Student: The target is a DUF3060 domain-containing protein from Pseudomonas: MNRMQKLGGLLAGMALTALAQAEPLNIEGIGLSRDISCKGQDVNISGNANVIHLKGDCGAVEVSGSEHKVTLGTAKSLSVSGAEHEVVAERVNALSVDTLNNQVRTAVVAGEQSTPITVAGTGQKLDLRLEGETRLDVSGIEQQVRWSSDEPQVQLSGADNKVERQ

The starting design is a 64-residue minibinder: MSESEEKEMAKFLIKELEKDPAGYEEAVEFAQKVKSPEVKEELKKEIKKVQLKHVKEEIKNNNQ

Where do they meet?

Tutor: All structures and binding outcomes here are computed predictions, not measurements. The site consists mostly of target loops rich in small residues, along with hydrophobic Leu100 and Ile141 and acidic Glu142 and Asp160.

From the binder's second helix, Tyr24 hydrogen-bonds to target Gly121 and Thr122, while Val28 and Gln32 rest on neighboring loops. Its third helix runs across the site, from Lys40 and Lys44 at the acidic pair to Ile59 at target Gly65 and Ser66. Each step is compared with the baseline, the best design so far.

Student: True or false: combining I47F, Q51S and V55F weakens binding.

Tutor: True, it is predicted to become far weaker, so the start remains the baseline. There, binder Ile47 touches target Ile141, Gln51 hydrogen-bonds to target Thr99 and Thr122, and Val55 lies against target Gly82 and Ala83. The variant has no reliable placement. Serine may be too short and the rings too bulky, but their effects cannot be separated.

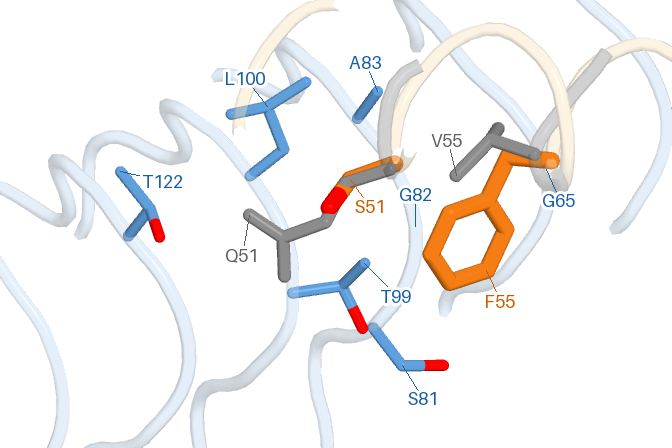
V55F and Q51S, with old side chains gray, new ones orange, and target residues including Gly82, Ala83, Thr99 and Thr122 blue. Here and below, any dashes link polar atoms that lie close in one sampled model; the discussion ignores those that don't recur across predictions.

Student: What happens to binding in the I59E variant?

Tutor: It is predicted to go up, and I59E enters the baseline. Isoleucine simply rests against target Gly65 and Ser66. Glutamate keeps the Gly65 contact and hydrogen-bonds to both the backbone and side chain of Ser66, which suggests that this loop prefers a polar partner. Binder Lys56 also gains a hydrogen bond to that serine, and Tyr24 reaches target Gly140.

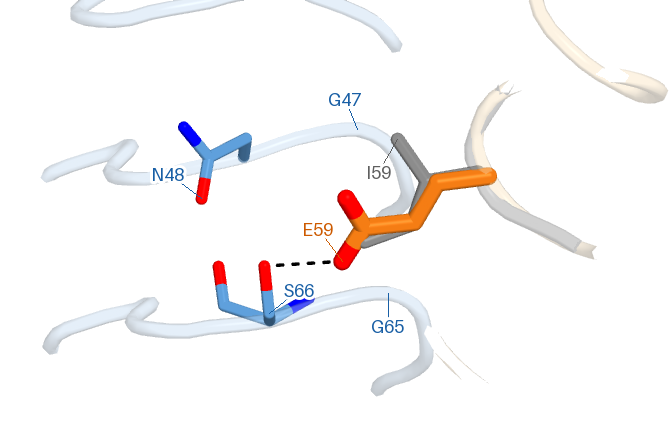
I59E beside target Gly65 and Ser66.

Student: Does the V55I variant bind more tightly than the baseline?

Tutor: No, much less tightly in the prediction, so Val55 stays. Isoleucine still touches target Gly82 and Ala83 and adds Thr99 and Leu100, but binder Lys56 loses its bond to target Ser66. The extra methyl group may nudge the helix out of a close fit. More contact need not mean a better interface.

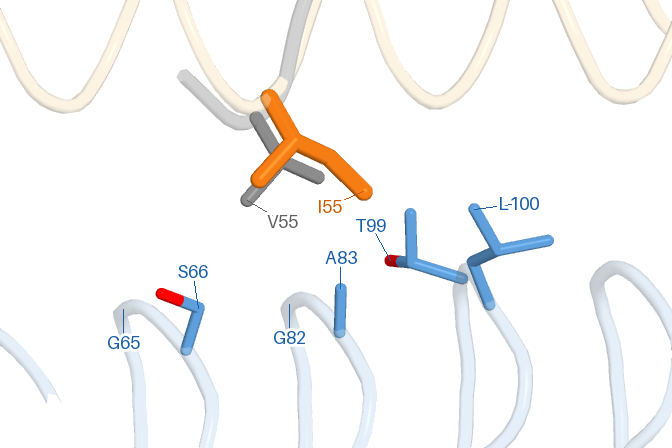
V55I among target Gly82, Ala83, Thr99 and Leu100.

Student: True or false: I47A with K48E makes a weaker binder.

Tutor: True, predicted binding is far weaker, and neither is kept. In the baseline, binder Ile47 meets target Ile141, while Lys48 lies along target Leu100 and Thr122 and forms a salt bridge with Glu142. No convincing complex emerges for the variant. Reversing the charge could cause repulsion, though the smaller alanine may contribute too.

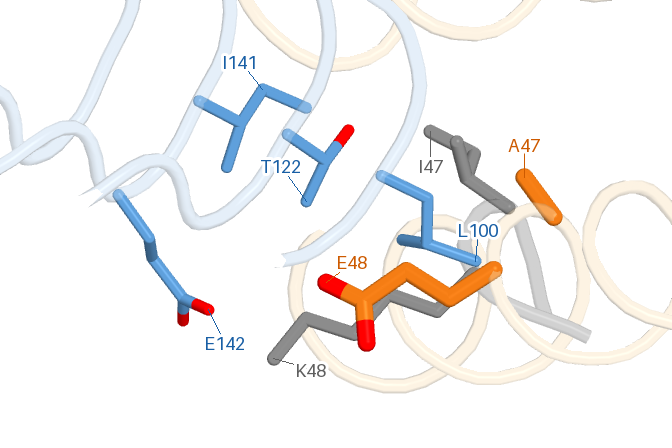
K48E and I47A near target Leu100, Thr122, Ile141 and Glu142.

Student: What happens to binding with V28L?

Tutor: It is expected to go down, so Val28 stays. Both side chains contact target Gly140 and Ile141, but with leucine, binder Tyr24 loses touch with Gly140. The longer side chain may disturb the tyrosine, which sits one turn away on the second helix.

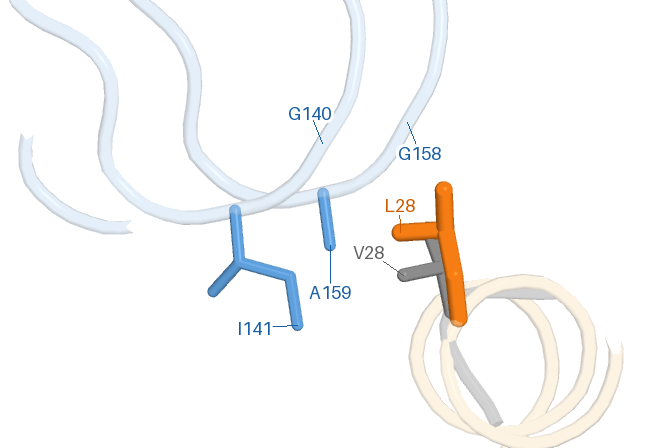
V28L beside target Gly140 and Ile141.

Student: Does a variant with V28Q, K40N and I47F bind more tightly than the baseline?

Tutor: No, it is predicted to bind far less tightly and is set aside. Its position on the target is uncertain, so I can only reason from the old contacts. Binder Val28 and Ile47 both touch target Ile141, and one turns polar while the other grows. Asparagine also cannot replace the salt bridge from binder Lys40 to target Asp160. Any of these could matter.

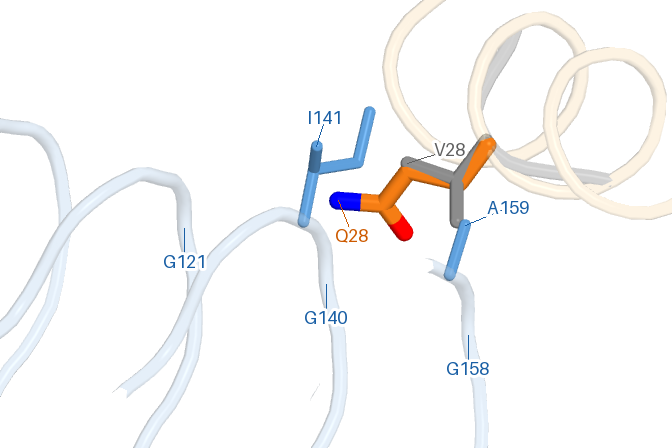
V28Q near target Gly140, Ile141 and Gly158.

Student: True or false: G23N with Q32K weakens binding.

Tutor: False, predicted binding becomes stronger, and both second-helix substitutions join the baseline. Binder position 23 has no lasting target contact either way. Lys32 keeps glutamine's contact with target Gly158 and extends to Ala159, while binder Ile47 loses contact with target Ile141. Lysine's long chain may cover its loop better, or replacing glycine may steady the helix; this step cannot distinguish them.

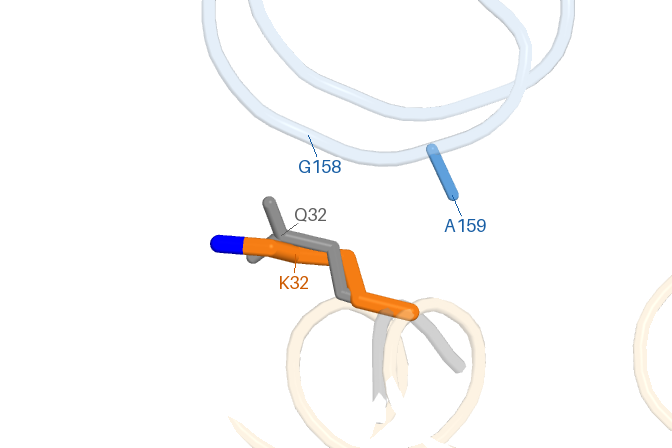
Q32K beside target Gly158 and Ala159.

Student: What happens to binding with L17F and N61Q?

Tutor: It is expected to stay about the same, and the baseline is unchanged. These positions, on the binder's first and third helices, make no consistent target contact before or after. Binder Ile47 regains target Ile141 and Gln51 picks up target Leu100, without evident benefit.

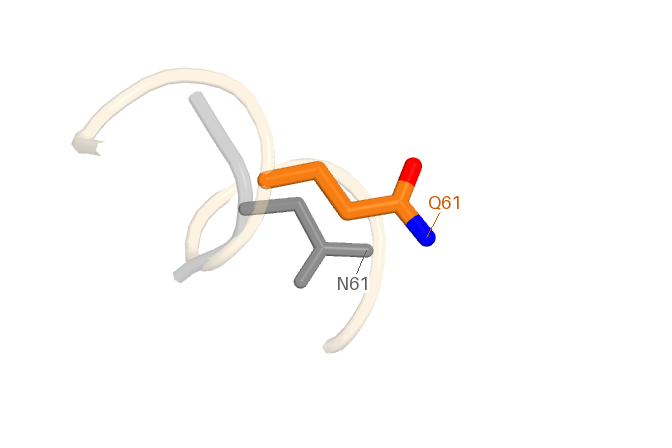
N61Q, with no target residue close enough to show.

Student: Does the Q51R and E59R variant bind more tightly than the baseline?

Tutor: No, far less tightly by prediction, so both are dropped. Binder Gln51 hydrogen-bonds to target Thr99 and Thr122, and Glu59 to target Ser66. The variant cannot be placed with confidence. Arginine is longer and its side chain donates hydrogen bonds rather than accepting them, so it may suit one or both positions poorly.

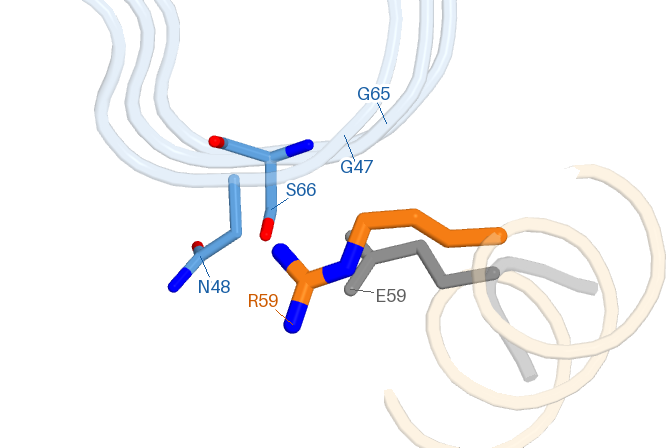
E59R laid onto the earlier design's pose, near target Gly65 and Ser66.

Student: True or false: I14V makes a weaker binder.

Tutor: False; computed binding barely shifts, and the baseline keeps Ile14. Neither side chain at this first-helix position steadily touches the target, and the binder apparently tolerates losing a methyl group there.

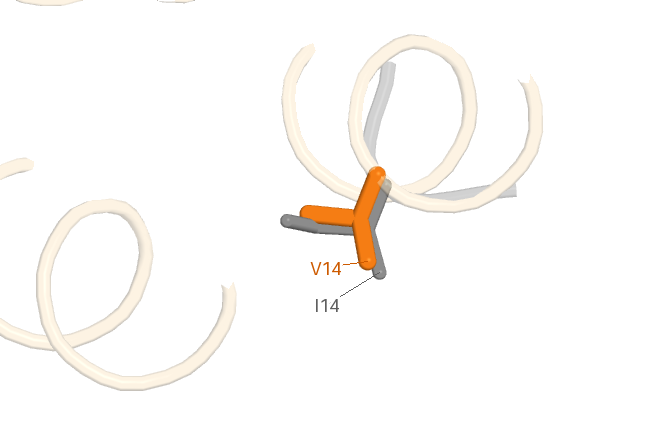
I14V, with no target residue near enough to draw.

Student: What happens to binding with Q51Y, V55K and E59N?

Tutor: It is predicted to fall sharply, and none is carried forward. There is no dependable bound arrangement to inspect. The substitutions alter the binder's hydrogen-bonding partners for target Thr99, Thr122 and Ser66, and put a long, charged side chain where Val55 fits against target Gly82 and Ala83. Each is a plausible cause.

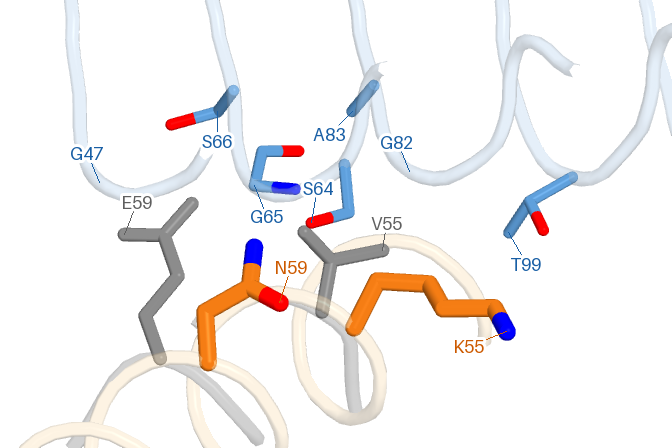
E59N and V55K laid onto the earlier design's pose, near target Gly65, Ser66, Gly82 and Ala83.

Student: Does Q51F alone give tighter binding than the baseline?

Tutor: No, modelled binding is much weaker, so Gln51 stays. Phenylalanine lies against target Thr99 and Leu100 but cannot make glutamine's hydrogen bonds to the Thr99 backbone and Thr122. Because this substitution comes alone, it is good evidence that hydrophobic bulk is a poor replacement for that amide.

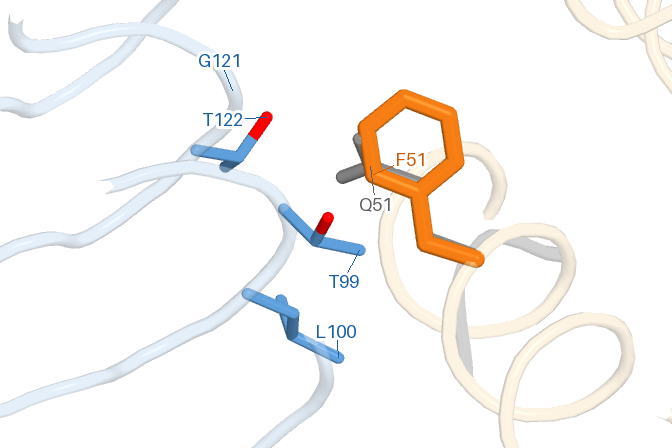
Q51F among target Thr99, Leu100, Gly121 and Thr122.

Student: True or false: K44Y, K56S and E59N together weaken binding.

Tutor: True, it is predicted to become far weaker, and the baseline stands. Binder Lys44 lies against target Ile141 and forms salt bridges with Glu142 and Asp160, which tyrosine cannot do. Binder Lys56 and Glu59 both bond to target Ser66, and their shorter replacements may not reach it. With no trustworthy placement for the variant, the cause remains open.

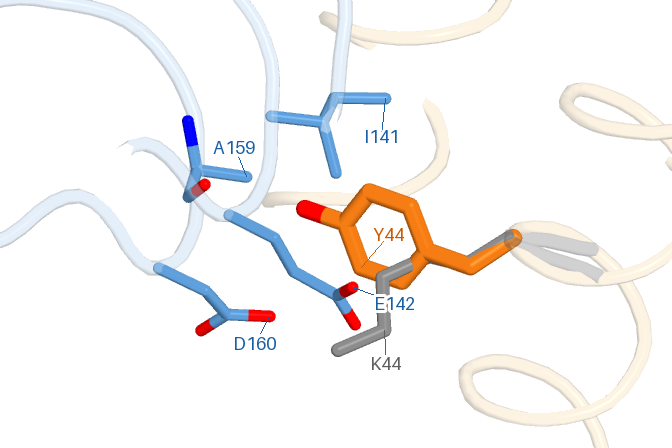
K44Y laid onto the earlier design's pose, near target Ile141, Glu142 and Asp160.

Student: What happens to binding with A22K, L43F and N61Q?

Tutor: It is expected to go up, and all three enter the baseline. Binder position 22 is on the second helix, and 43 and 61 are on the third; none holds a target contact before or after. Elsewhere, binder Tyr24 gains contact with target Ile141, and Gln51 with target Leu100. The helices may settle differently, but the contacts do not reveal which substitution helps or how.

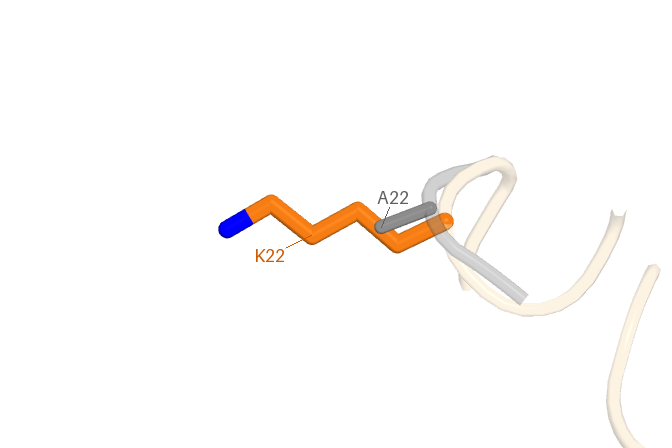
A22K, with no target residue close enough to show.

Student: Does the variant with K48E, Q51M and N63K bind more tightly than this baseline?

Tutor: No, it is computed to bind far less tightly and is discarded. Binder Glu48 still touches target Leu100 and gains a hydrogen bond to Asn101, but lysine's Thr122 contact and Glu142 salt bridge are gone. Binder Met51 only grazes target Leu100 and lacks glutamine's bond to Thr122. Binder position 63, previously free, just brushes target Ile30. The lost polar interactions probably outweigh these gains.

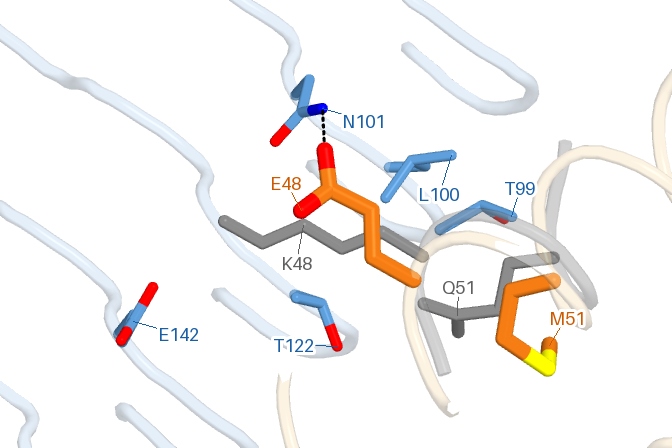
K48E and Q51M near target Leu100, Asn101, Thr122 and Glu142.

Student: True or false: Y24Q, K32Y and K48H make a weaker binder.

Tutor: True, far weaker in the prediction, so none is retained. Binder Tyr24 nestles against target Gly121, Gly140 and Ile141, hydrogen-bonding to Thr122 and the backbones of Gly121 and Ile141. Glutamine is unlikely to reproduce that fit. Mostly neutral histidine is a poor salt-bridge partner for target Glu142, and a ring may crowd target Gly158 and Ala159. These are inferences, since the variant finds no clear position on the target.

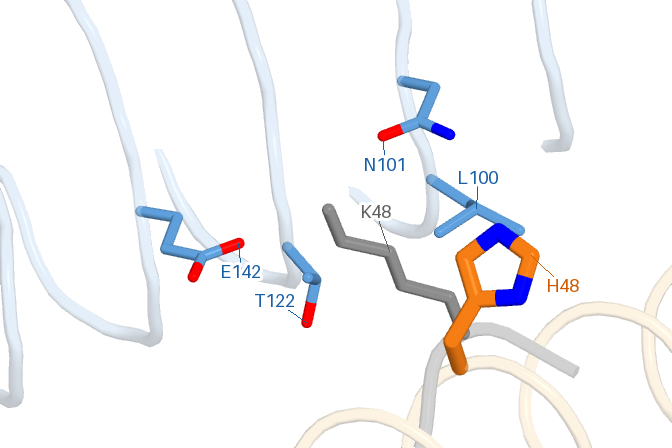
K48H near target Leu100, Thr122 and Glu142.

Student: What happens to binding with K32Q, V55S and E59L?

Tutor: It is predicted to drop steeply, leaving the baseline in place. Binder Gln32 keeps contact with target Gly158 and Ala159 and adds a hydrogen bond to the Gly158 backbone. However, binder Ser55 keeps target Gly82 but loses Ala83, and Leu59 trades target Gly65 and Ser66 for Gly47. Binder Lys56 loses its bond to that serine too. These losses may dominate, even though binder Glu41 no longer sits close to the like charge of target Asp160.

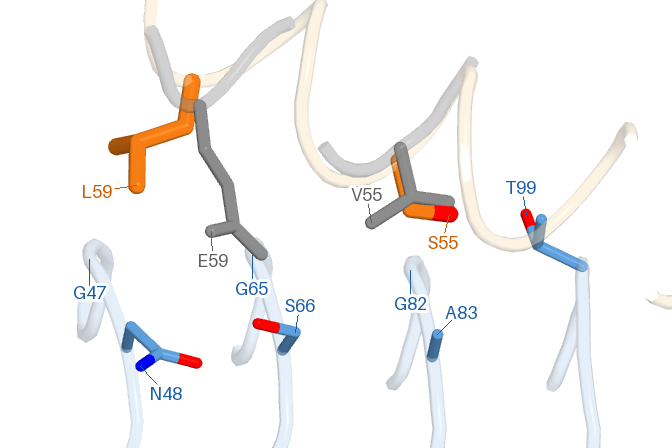
V55S and E59L near target Gly47, Ser66, Gly82 and Ala83.

Student: Which design is best overall?

Tutor: The one carrying A22K, G23N, Q32K, L43F, I59E and N61Q. Its interface is modelled with confidence, and it is predicted to bind far better than the start: MSESEEKEMAKFLIKELEKDPKNYEEAVEFAKKVKSPEVKEEFKKEIKKVQLKHVKEEEKQNNQ

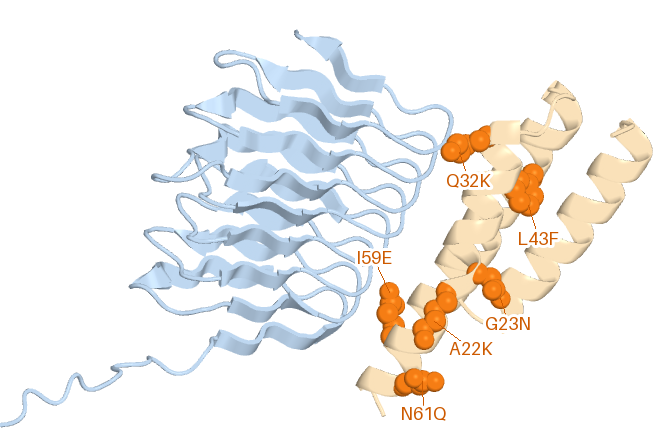
The final complex, with the target pale blue, the binder pale orange, and side chains that differ from the start as orange spheres.

Student: What does this target want from a binder?

Tutor: The predictions favor hydrogen-bonding side chains facing its loops: binder Tyr24 at target Gly121, Thr122 and Ile141, Gln51 at target Thr122, and Lys56 and Glu59 at target Ser66. Single substitutions support Gln51 and Glu59 most directly.

They also favor positive charge from binder Lys40, Lys44 and Lys48 opposite target Glu142 and Asp160, although those positions change only in combinations. For packing, they favor compact valines at binder positions 28 and 55, while the best design also has Leu52 against target Leu100 and Lys32 along target Gly158 and Ala159.

They argue against enlarging either valine, even by one carbon, removing the positive charges facing the acidic pair, or trading the hydrogen bonds at binder positions 51 and 59 for hydrophobic contact.